A phenylalanine set in a strand was the only aromatic residue in the site considered here, on a DUF6894 domain-containing protein from Alphaproteobacteria. The rest of the site was a mix of charged, polar and aliphatic side chains, largely helical. The binder was a nanobody, numbered sequentially along its chain.

Target sequence: MPHFYFHIFNDQDTIDREGLELPDFAAARKTAVSEARILAGESIRRGHLNLGHRIDIEDDAGKITPVAFRDAFTIEG

Starting nanobody: QVQLQESGGGLVQAGGSLRLSCAASGNIFGISITGWYRQAPGKEREFVAGIFLRITYYADSVKGRFTISRDNAKNTVYLQMNSLKPEDTAVYYCAAEDPFTDEYYWGQGTQVTVSS

The predicted pose of the binder on its target:
């Protein structure tokens, strides 16, 4: 089963050294979206939101795919 | 259907410690968004702590005193509560969300009472 790492780049950089086995990249992207939504929700509870923050998905080959917070949810107003 | 069961609540004096456990009937916690919530009488349910993968996050009122952790082998999430205060008195609930199905699971709650 493929192994993916989820690096967090917000007000602090958090490098994932453990990773998680997931069936494919689609599952990894859903995971990163869920992380981004958690972190964005935490930030909103403190009164701010930086849509340029991101989660970088790293696969076994070292390929990096970023998921920006702006891409994890919709904003309506 | 995943079922969640909290345990470890009880009566403790201020300054004391308790460890809550949330056991799942299915193998969910490795990929779930899991959290602890609490509800004091007459108040709305509020977030306490959450864990997803390696991310842990806390309400400001408990940061530095409470620690959430996960044991995937036991399919269990823990809340270590140190330096307890009377204002921590509440029913504590475990909740988990499957990020692939958006299904949400709640436990029945465990009472924590902190006396002066």
């Amino acid at each position: 089963m493929p192994h993916f790492y989820f690096h967090i780049f917000n007000d602090q950089d958090t490098i994932d050294r453990e990773g998680l086995e997931l069936p494919d990249f689609a599952a990894a992207r859903k995971t990163a979206v869920s992380e981004a939504r958690i972190l964005a929700g935490e930030s909103i509870r403190r009164g701010h939101l930086n849509l340029g923050h991101r989660i970088d998905i790293e696969d076994d080959a070292g390929k990096i795919t970023p998921v920006a917070f702006r891409d994890a949810f919709t904003i309506e107003g | 259907q995943v079922q969640l069961q909290e345990s470890g609540g009880g009566l403790v004096q201020a300054g004391g410690s308790l460890r809550l456990s949330c056991a799942a009937s299915g193998n969910i916690f490795g990929i779930s968004i899991t959290g602890w919530y609490r509800q004091a009488p007459g108040k709305e349910r509020e977030f306490v702590a959450g864990i997803f993968l390696r991310i842990t996050y806390y309400a400001d009122s408990v940061k530095g005193r409470f620690t959430i952790s996960r044991d995937n082998a036991k399919n269990t999430v823990y809340l270590q509560m140190n330096s307890l205060k009377p204002e921590d008195t509440a029913v504590y609930y475990c909740a988990a969300e499957d990020p692939f199905t958006d299904e949400y699971y709640w436990g029945q709650g465990t009472q924590v009472t902190v006396s002066s």

All structures and outcomes described here came from computational prediction, and none from experiment. Each variant was made from, and compared with, the parent sequence, meaning the best design up to that point.

## Variant 1: p.Ile33Asp and p.Ile55Tyr

The first variant put a negative charge in CDR1 and an aromatic ring in CDR2. The starting nanobody had no reliable placement on the target, so neither isoleucine had known partners. The pair scored below the parent sequence and was dropped. Its placement was also uncertain, leaving no contacts to explain the result.

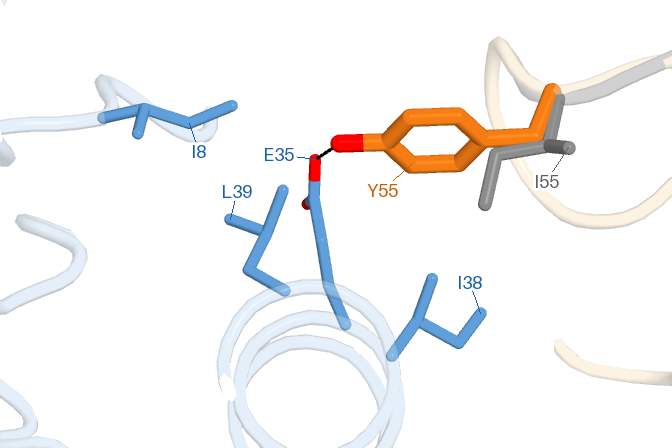
The p.Ile55Tyr site near target Ile8, Glu35, Ile38 and Leu39, with the old binder laid onto the new pose, the old side chain gray, the new one orange and target residues blue. The close-ups each come from a single predicted structure, whose polar contacts are dashed; the text follows the consensus of the predictions, so the two can differ.

## Variant 2: p.Phe100Leu

In CDR3, Phe100, likewise without known partners, became leucine. This variant was predicted to bind better and became the parent sequence. The nanobody now had a credible pose, with Leu100 resting against target Ala27 and Lys30 and making a backbone hydrogen bond to that lysine. A smaller, more flexible hydrophobic side chain may have let the loop settle against the helix.

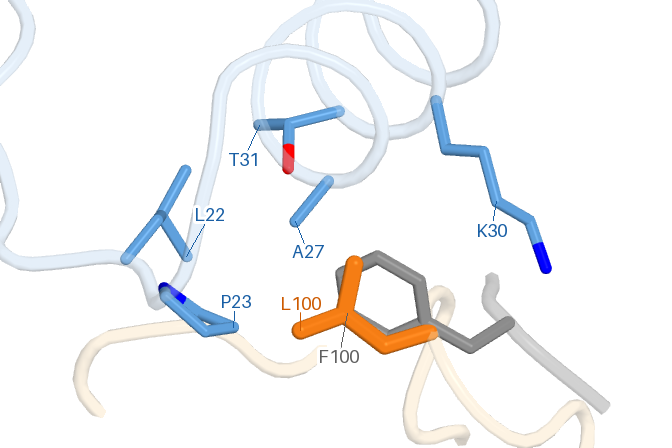
The p.Phe100Leu mutation beside target Ala27, Lys30 and Thr31.

## Variant 3: p.Ile31Val

Binder Ile31, in CDR1, lay against target Leu20. Shortening it to valine gave a score below the parent sequence. The pose became uncertain, so lost reach toward the target loop was only a possible explanation.

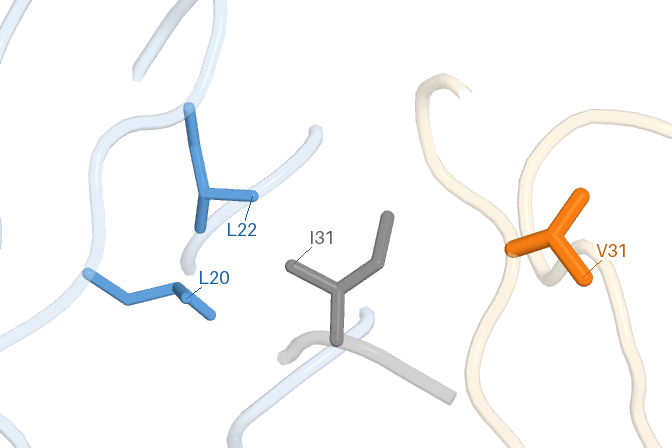
The p.Ile31Val variant laid onto the earlier design's pose, near target Leu20 and Leu22.

## Variant 4: p.Arg54Pro and p.Tyr57Gly

Both mutations fell in CDR2, where Arg54 formed a salt bridge with target Asp16 and Tyr57 leaned on target Ile38 and Glu42. Predicted binding was far worse, and no dependable pose remained. Removing two large side chains while changing backbone flexibility could have disrupted the loop, although the effects could not be separated.

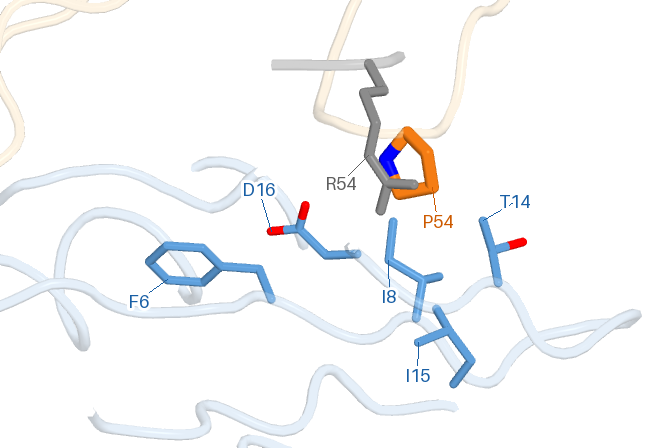
The p.Arg54Pro mutation near target Phe6, Ile8, Thr14 and Asp16.

## Variant 5: p.Ile31Leu

Leucine replaced binder Ile31, the neighbour of target Leu20, keeping its size but moving the branch point. The variant scored below the parent sequence and could not be placed reliably. Side-chain shape may have mattered in this background, but no contacts were available to confirm it.

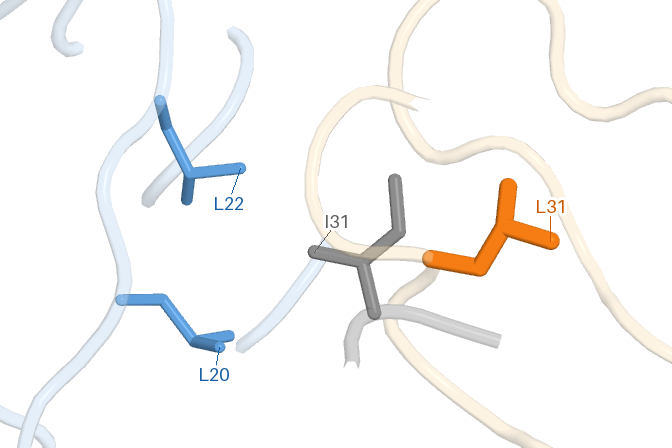
The p.Ile31Leu mutation near target Leu20 and Leu22.

## Variant 6: p.Ile33Val and p.Arg54Ser

This pair shortened CDR1 Ile33, which touched target Ile38, and CDR2 Arg54, which paired with target Asp16. It was predicted to bind worse. The pose was again doubtful, and either reduced hydrophobic contact or the much shorter side chain at 54 might have been responsible.

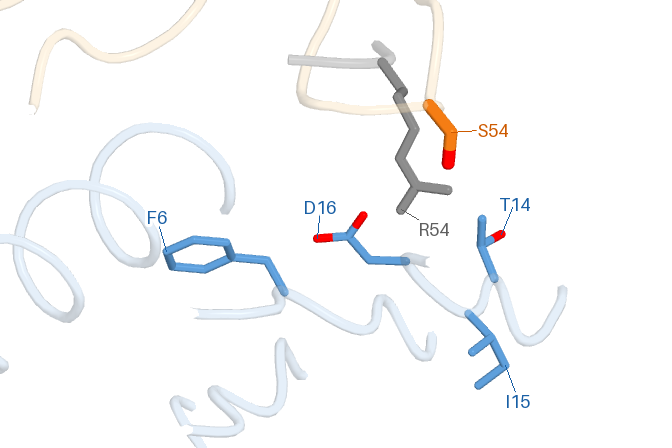
The p.Arg54Ser mutation near target Phe6, Thr14, Ile15 and Asp16.

## Variant 7: p.Phe52Leu

The ring of CDR2 Phe52 lay across target Ser34, Glu35 and Ile38. With leucine in its place, the nanobody scored below the parent sequence and had no trustworthy pose. A flat ring probably covered this stretch of helix better than a smaller, branched chain could.

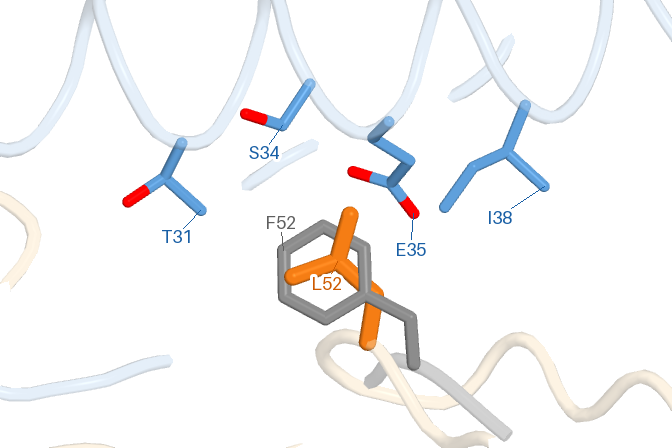
The p.Phe52Leu mutation facing target Thr31, Ser34, Glu35 and Ile38.

## Variant 8: p.Tyr57Trp

Tyr57, the CDR2 residue against target Ile38 and Glu42, was enlarged to tryptophan. The variant was predicted to bind far better and took over as the parent sequence. Trp57 met the same partners, so the gain probably came from covering them more fully. An indole offers a broad face to both an isoleucine and the nonpolar stem of a glutamate.

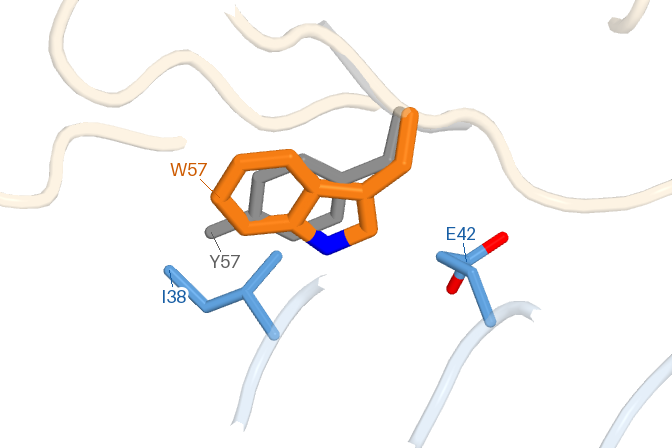
The p.Tyr57Trp mutation against target Ile38 and Glu42.

## Variant 9: p.Gly30Ile and p.Pro99Val

Binder Gly30 in CDR1 only grazed target Leu20, and Pro99 in CDR3 only grazed target Ser34. Together, the mutations scored above the parent sequence, and both were carried forward.

Ile30 still hardly reached Leu20. Val99, however, packed against target Lys30 and made a backbone hydrogen bond to it, while binder Asp102 gained a salt bridge to the same lysine. Binder Ile31 lost its packing on Leu20, and Leu100 its packing on Lys30. Replacing proline may have freed CDR3 to rearrange, but neither mutation was tested alone.

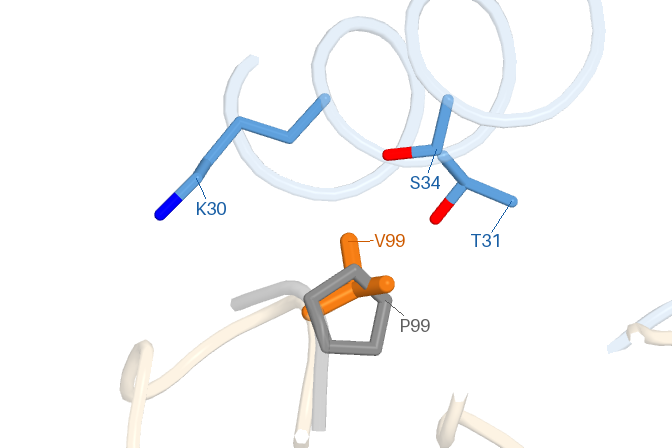
The p.Pro99Val mutation beside target Lys30, Thr31 and Ser34.

## Variant 10: p.Ile55Thr

CDR2 Ile55 sat among target Ile8, Glu35 and Leu39. Threonine there scored about level with the parent sequence, which was retained. Thr55 gave up Ile8, stayed against the other two and hydrogen-bonded to Glu35. The polar interaction may have offset the lost hydrophobic contact.

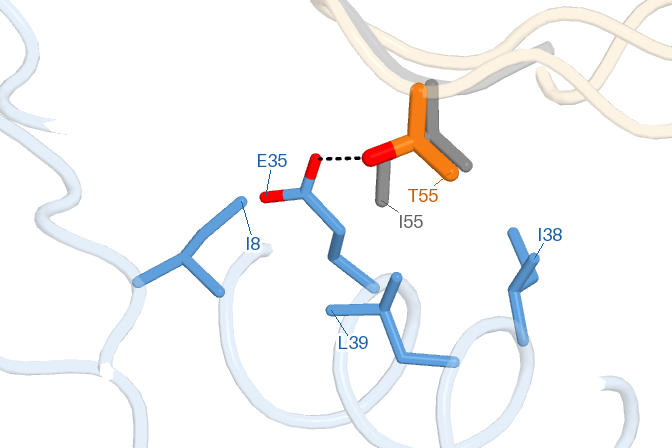
The p.Ile55Thr mutation among target Ile8, Glu35, Ile38 and Leu39.

## Variant 11: p.Arg54Phe and p.Trp57Arg

In the current parent sequence, Arg54 hydrogen-bonded to the backbone of target Phe6, lay against Asp16 and formed a salt bridge with Glu35. Trp57 covered target Ile38 and Glu42. The double mutant scored far below the parent sequence.

Phe54 touched target Ile8, Thr14 and Asp16 without the polar bonds, and Arg57 kept only Glu42. The Val99 hydrogen bond and Asp102 salt bridge to target Lys30 also disappeared. A ring in acidic surroundings and an uncovered Ile38 were both plausible costs.

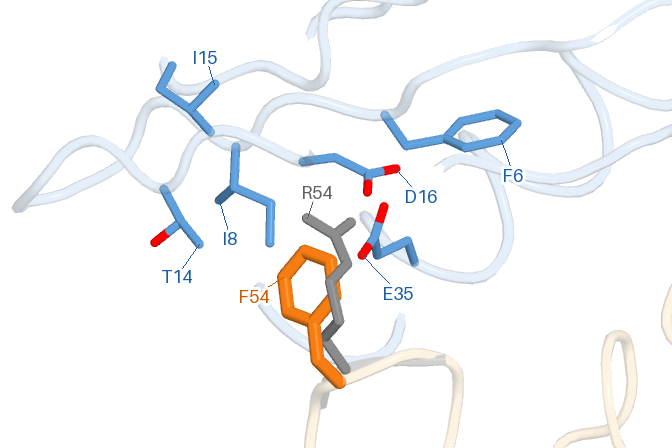
The p.Arg54Phe mutation near target Phe6, Ile8, Thr14, Asp16 and Glu35.

## Variant 12: p.Leu53Val and p.Arg54Asp

These CDR2 mutations shortened Leu53, which touched target Glu35, and reversed the charge of Arg54, the partner of target Phe6, Asp16 and Glu35. The result was predicted to bind worse.

Val53 contacted target Leu20 as well as Glu35, while Asp54 sat close to the like charge of Asp16. Binder Leu100 regained its packing on target Lys30, but the Val99 and Asp102 bonds to it were lost. Repulsion was a likely contributor, though it was not isolated.

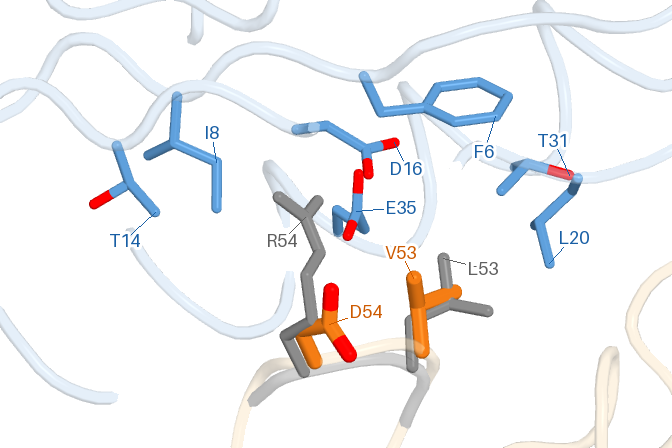
The p.Leu53Val and p.Arg54Asp mutations near target Phe6, Asp16, Leu20 and Glu35.

## Variant 13: p.Phe52Trp

Binder Phe52, now spanning target Thr31, Ser34, Glu35 and Ile38, was exchanged for a larger ring. The score fell far below that of the parent sequence. Trp52 touched the same residues, so the contacts did not explain the drop. Taken with the leucine result, it suggested a space closely matched to phenylalanine.

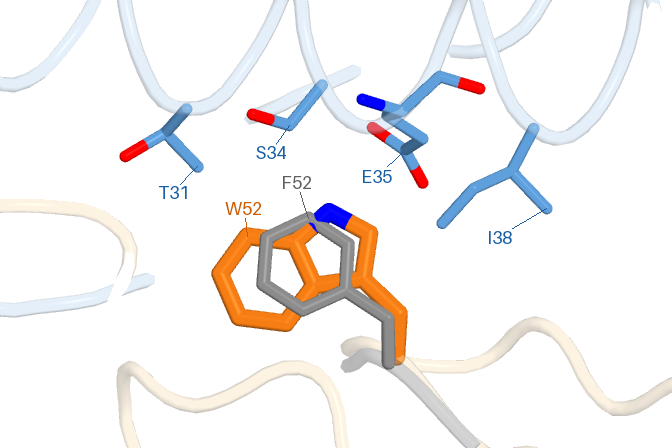
The p.Phe52Trp mutation against target Thr31, Ser34, Glu35 and Ile38.

## Variant 14: p.Trp57Leu

Leucine replaced the CDR2 tryptophan lying over target Ile38 and Glu42. Binding was predicted to be worse. Leu57 still reached both, presumably over a smaller area, consistent with tryptophan's advantage over tyrosine. At target Lys30, binder Leu100 packing again replaced the Val99 and Asp102 bonds.

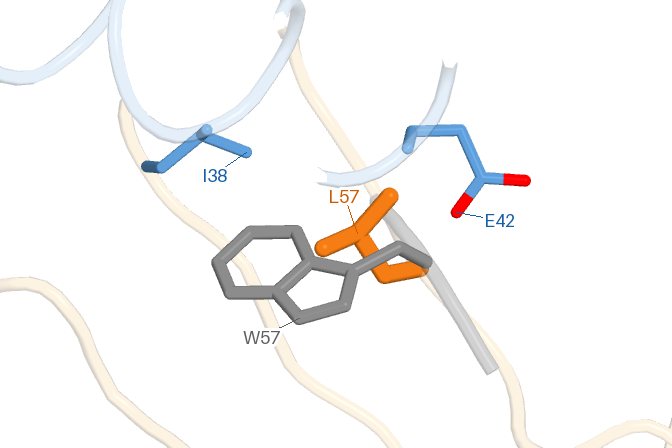
The p.Trp57Leu mutation against target Ile38 and Glu42.

## Variant 15: p.Ile55Leu

Binder Ile55, between target Ile8, Glu35 and Leu39, became its isomer leucine. Predicted binding was essentially unchanged, and the parent sequence stayed. Leu55 traded target Ile8 for Ile38, while Arg54 picked up Ile8, perhaps compensating. The Val99 and Asp102 bonds to target Lys30 vanished here too, so their loss alone probably did not explain the earlier declines.

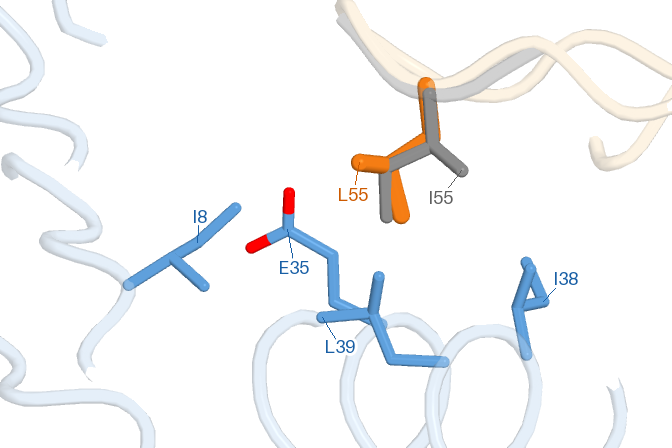
The p.Ile55Leu mutation among target Ile8, Glu35, Ile38 and Leu39.

## Variant 16: p.Phe52His and p.Val99Ser

Polar residues replaced CDR2 Phe52, on target Thr31, Ser34, Glu35 and Ile38, and CDR3 Val99, on target Lys30. This combination was predicted to bind far worse. His52 no longer reached Thr31, and Ser99 only brushed Lys30 and Ser34, without the backbone hydrogen bond. Nonpolar packing had probably weakened at both places, in unknown proportions.

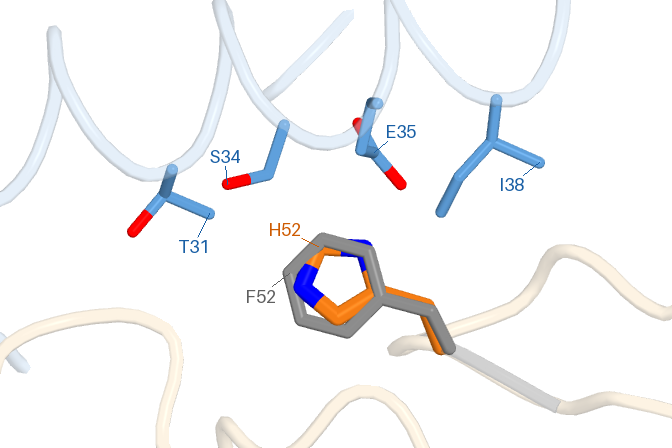
The p.Phe52His mutation facing target Thr31, Ser34, Glu35 and Ile38.

## Variant 17: p.Arg54Asn

Binder Arg54, with its links to target Phe6, Asp16 and Glu35, was changed to a neutral amide. The variant scored about the same as the parent sequence and did not replace it. Asn54 hydrogen-bonded to Asp16, and binder Ile31, Leu53 and Ile55 gained contacts with target Leu20, Phe6 and Ile38, respectively. A positive charge was apparently dispensable when a hydrogen bond and nearby packing could compensate.

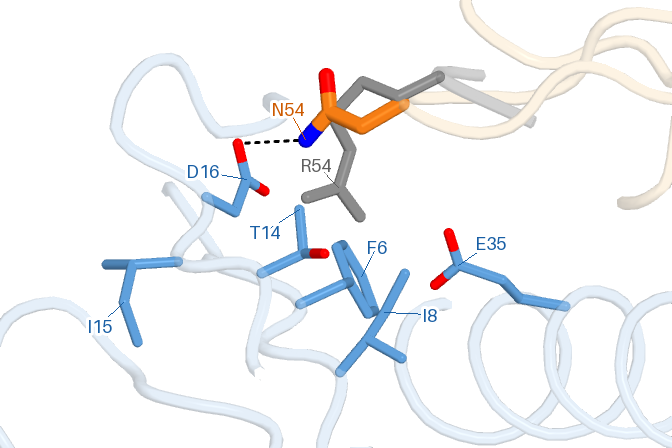
The p.Arg54Asn mutation near target Phe6, Ile8, Asp16 and Glu35.

## Variant 18: p.Ile31Leu

This CDR1 mutation was repeated in the newer background, where Ile31 touched target Leu22 and Thr31. There was little to separate its score from that of the parent sequence, which was kept. Leu31 retained only Leu22. The contrast with variant 5 suggested that an interface better supported elsewhere could absorb a small change in shape.

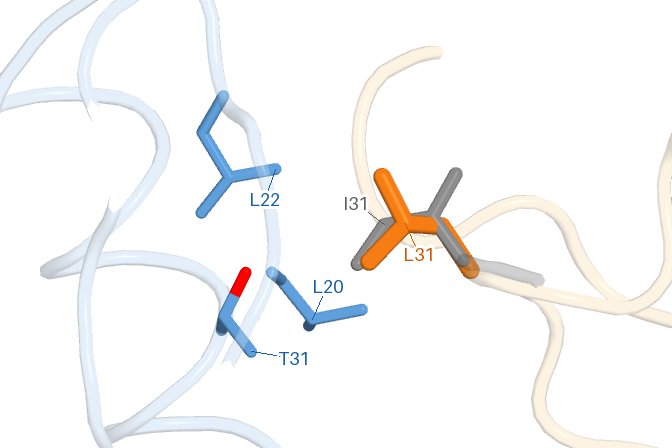
The p.Ile31Leu mutation near target Leu20, Leu22 and Thr31.

## The best design

Variant 9 was the best overall, carrying p.Gly30Ile, p.Tyr57Trp, p.Pro99Val and p.Phe100Leu. It was predicted to bind far better than the starting nanobody, with a confidently modelled interface.

Final nanobody: QVQLQESGGGLVQAGGSLRLSCAASGNIFIISITGWYRQAPGKEREFVAGIFLRITWYADSVKGRFTISRDNAKNTVYLQMNSLKPEDTAVYYCAAEDVLTDEYYWGQGTQVTVSS

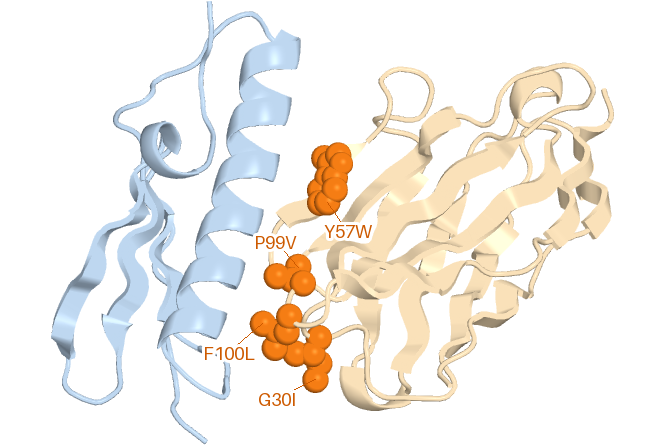
The whole final complex, with the target pale blue, the binder pale orange and side chains that differ from the start as orange spheres.

## What the predictions favored

The predictions favored aromatic CDR2 residues on the target's helical surface: phenylalanine at binder position 52, across target Thr31 to Ile38, and tryptophan at 57, over target Ile38 and Glu42. Leucine was worse at both, and the larger tryptophan was far worse at 52.

Near target Asp16 and Glu35, binder position 54 suited a hydrogen-bond donor, either arginine or asparagine. Proline, serine, phenylalanine and aspartate appeared only in lower-scoring pairs, so the case for avoiding them was less direct. Position 55 accepted isoleucine, leucine or threonine. In CDR1, isoleucine was the safest choice at 31, and Ile33 supported the contact with target Ile38.

Around target Ala27 and Lys30, the predictions favored aliphatic CDR3 residues: leucine over phenylalanine at 100, and valine at 99, whose benefit was never separated from that of binder Ile30. Binder Asp102 supplied a salt bridge to the lysine. In the framework, Asp60 paired with target Arg45, while Lys63 sat near the like charge of target Arg46, and neither position was tested.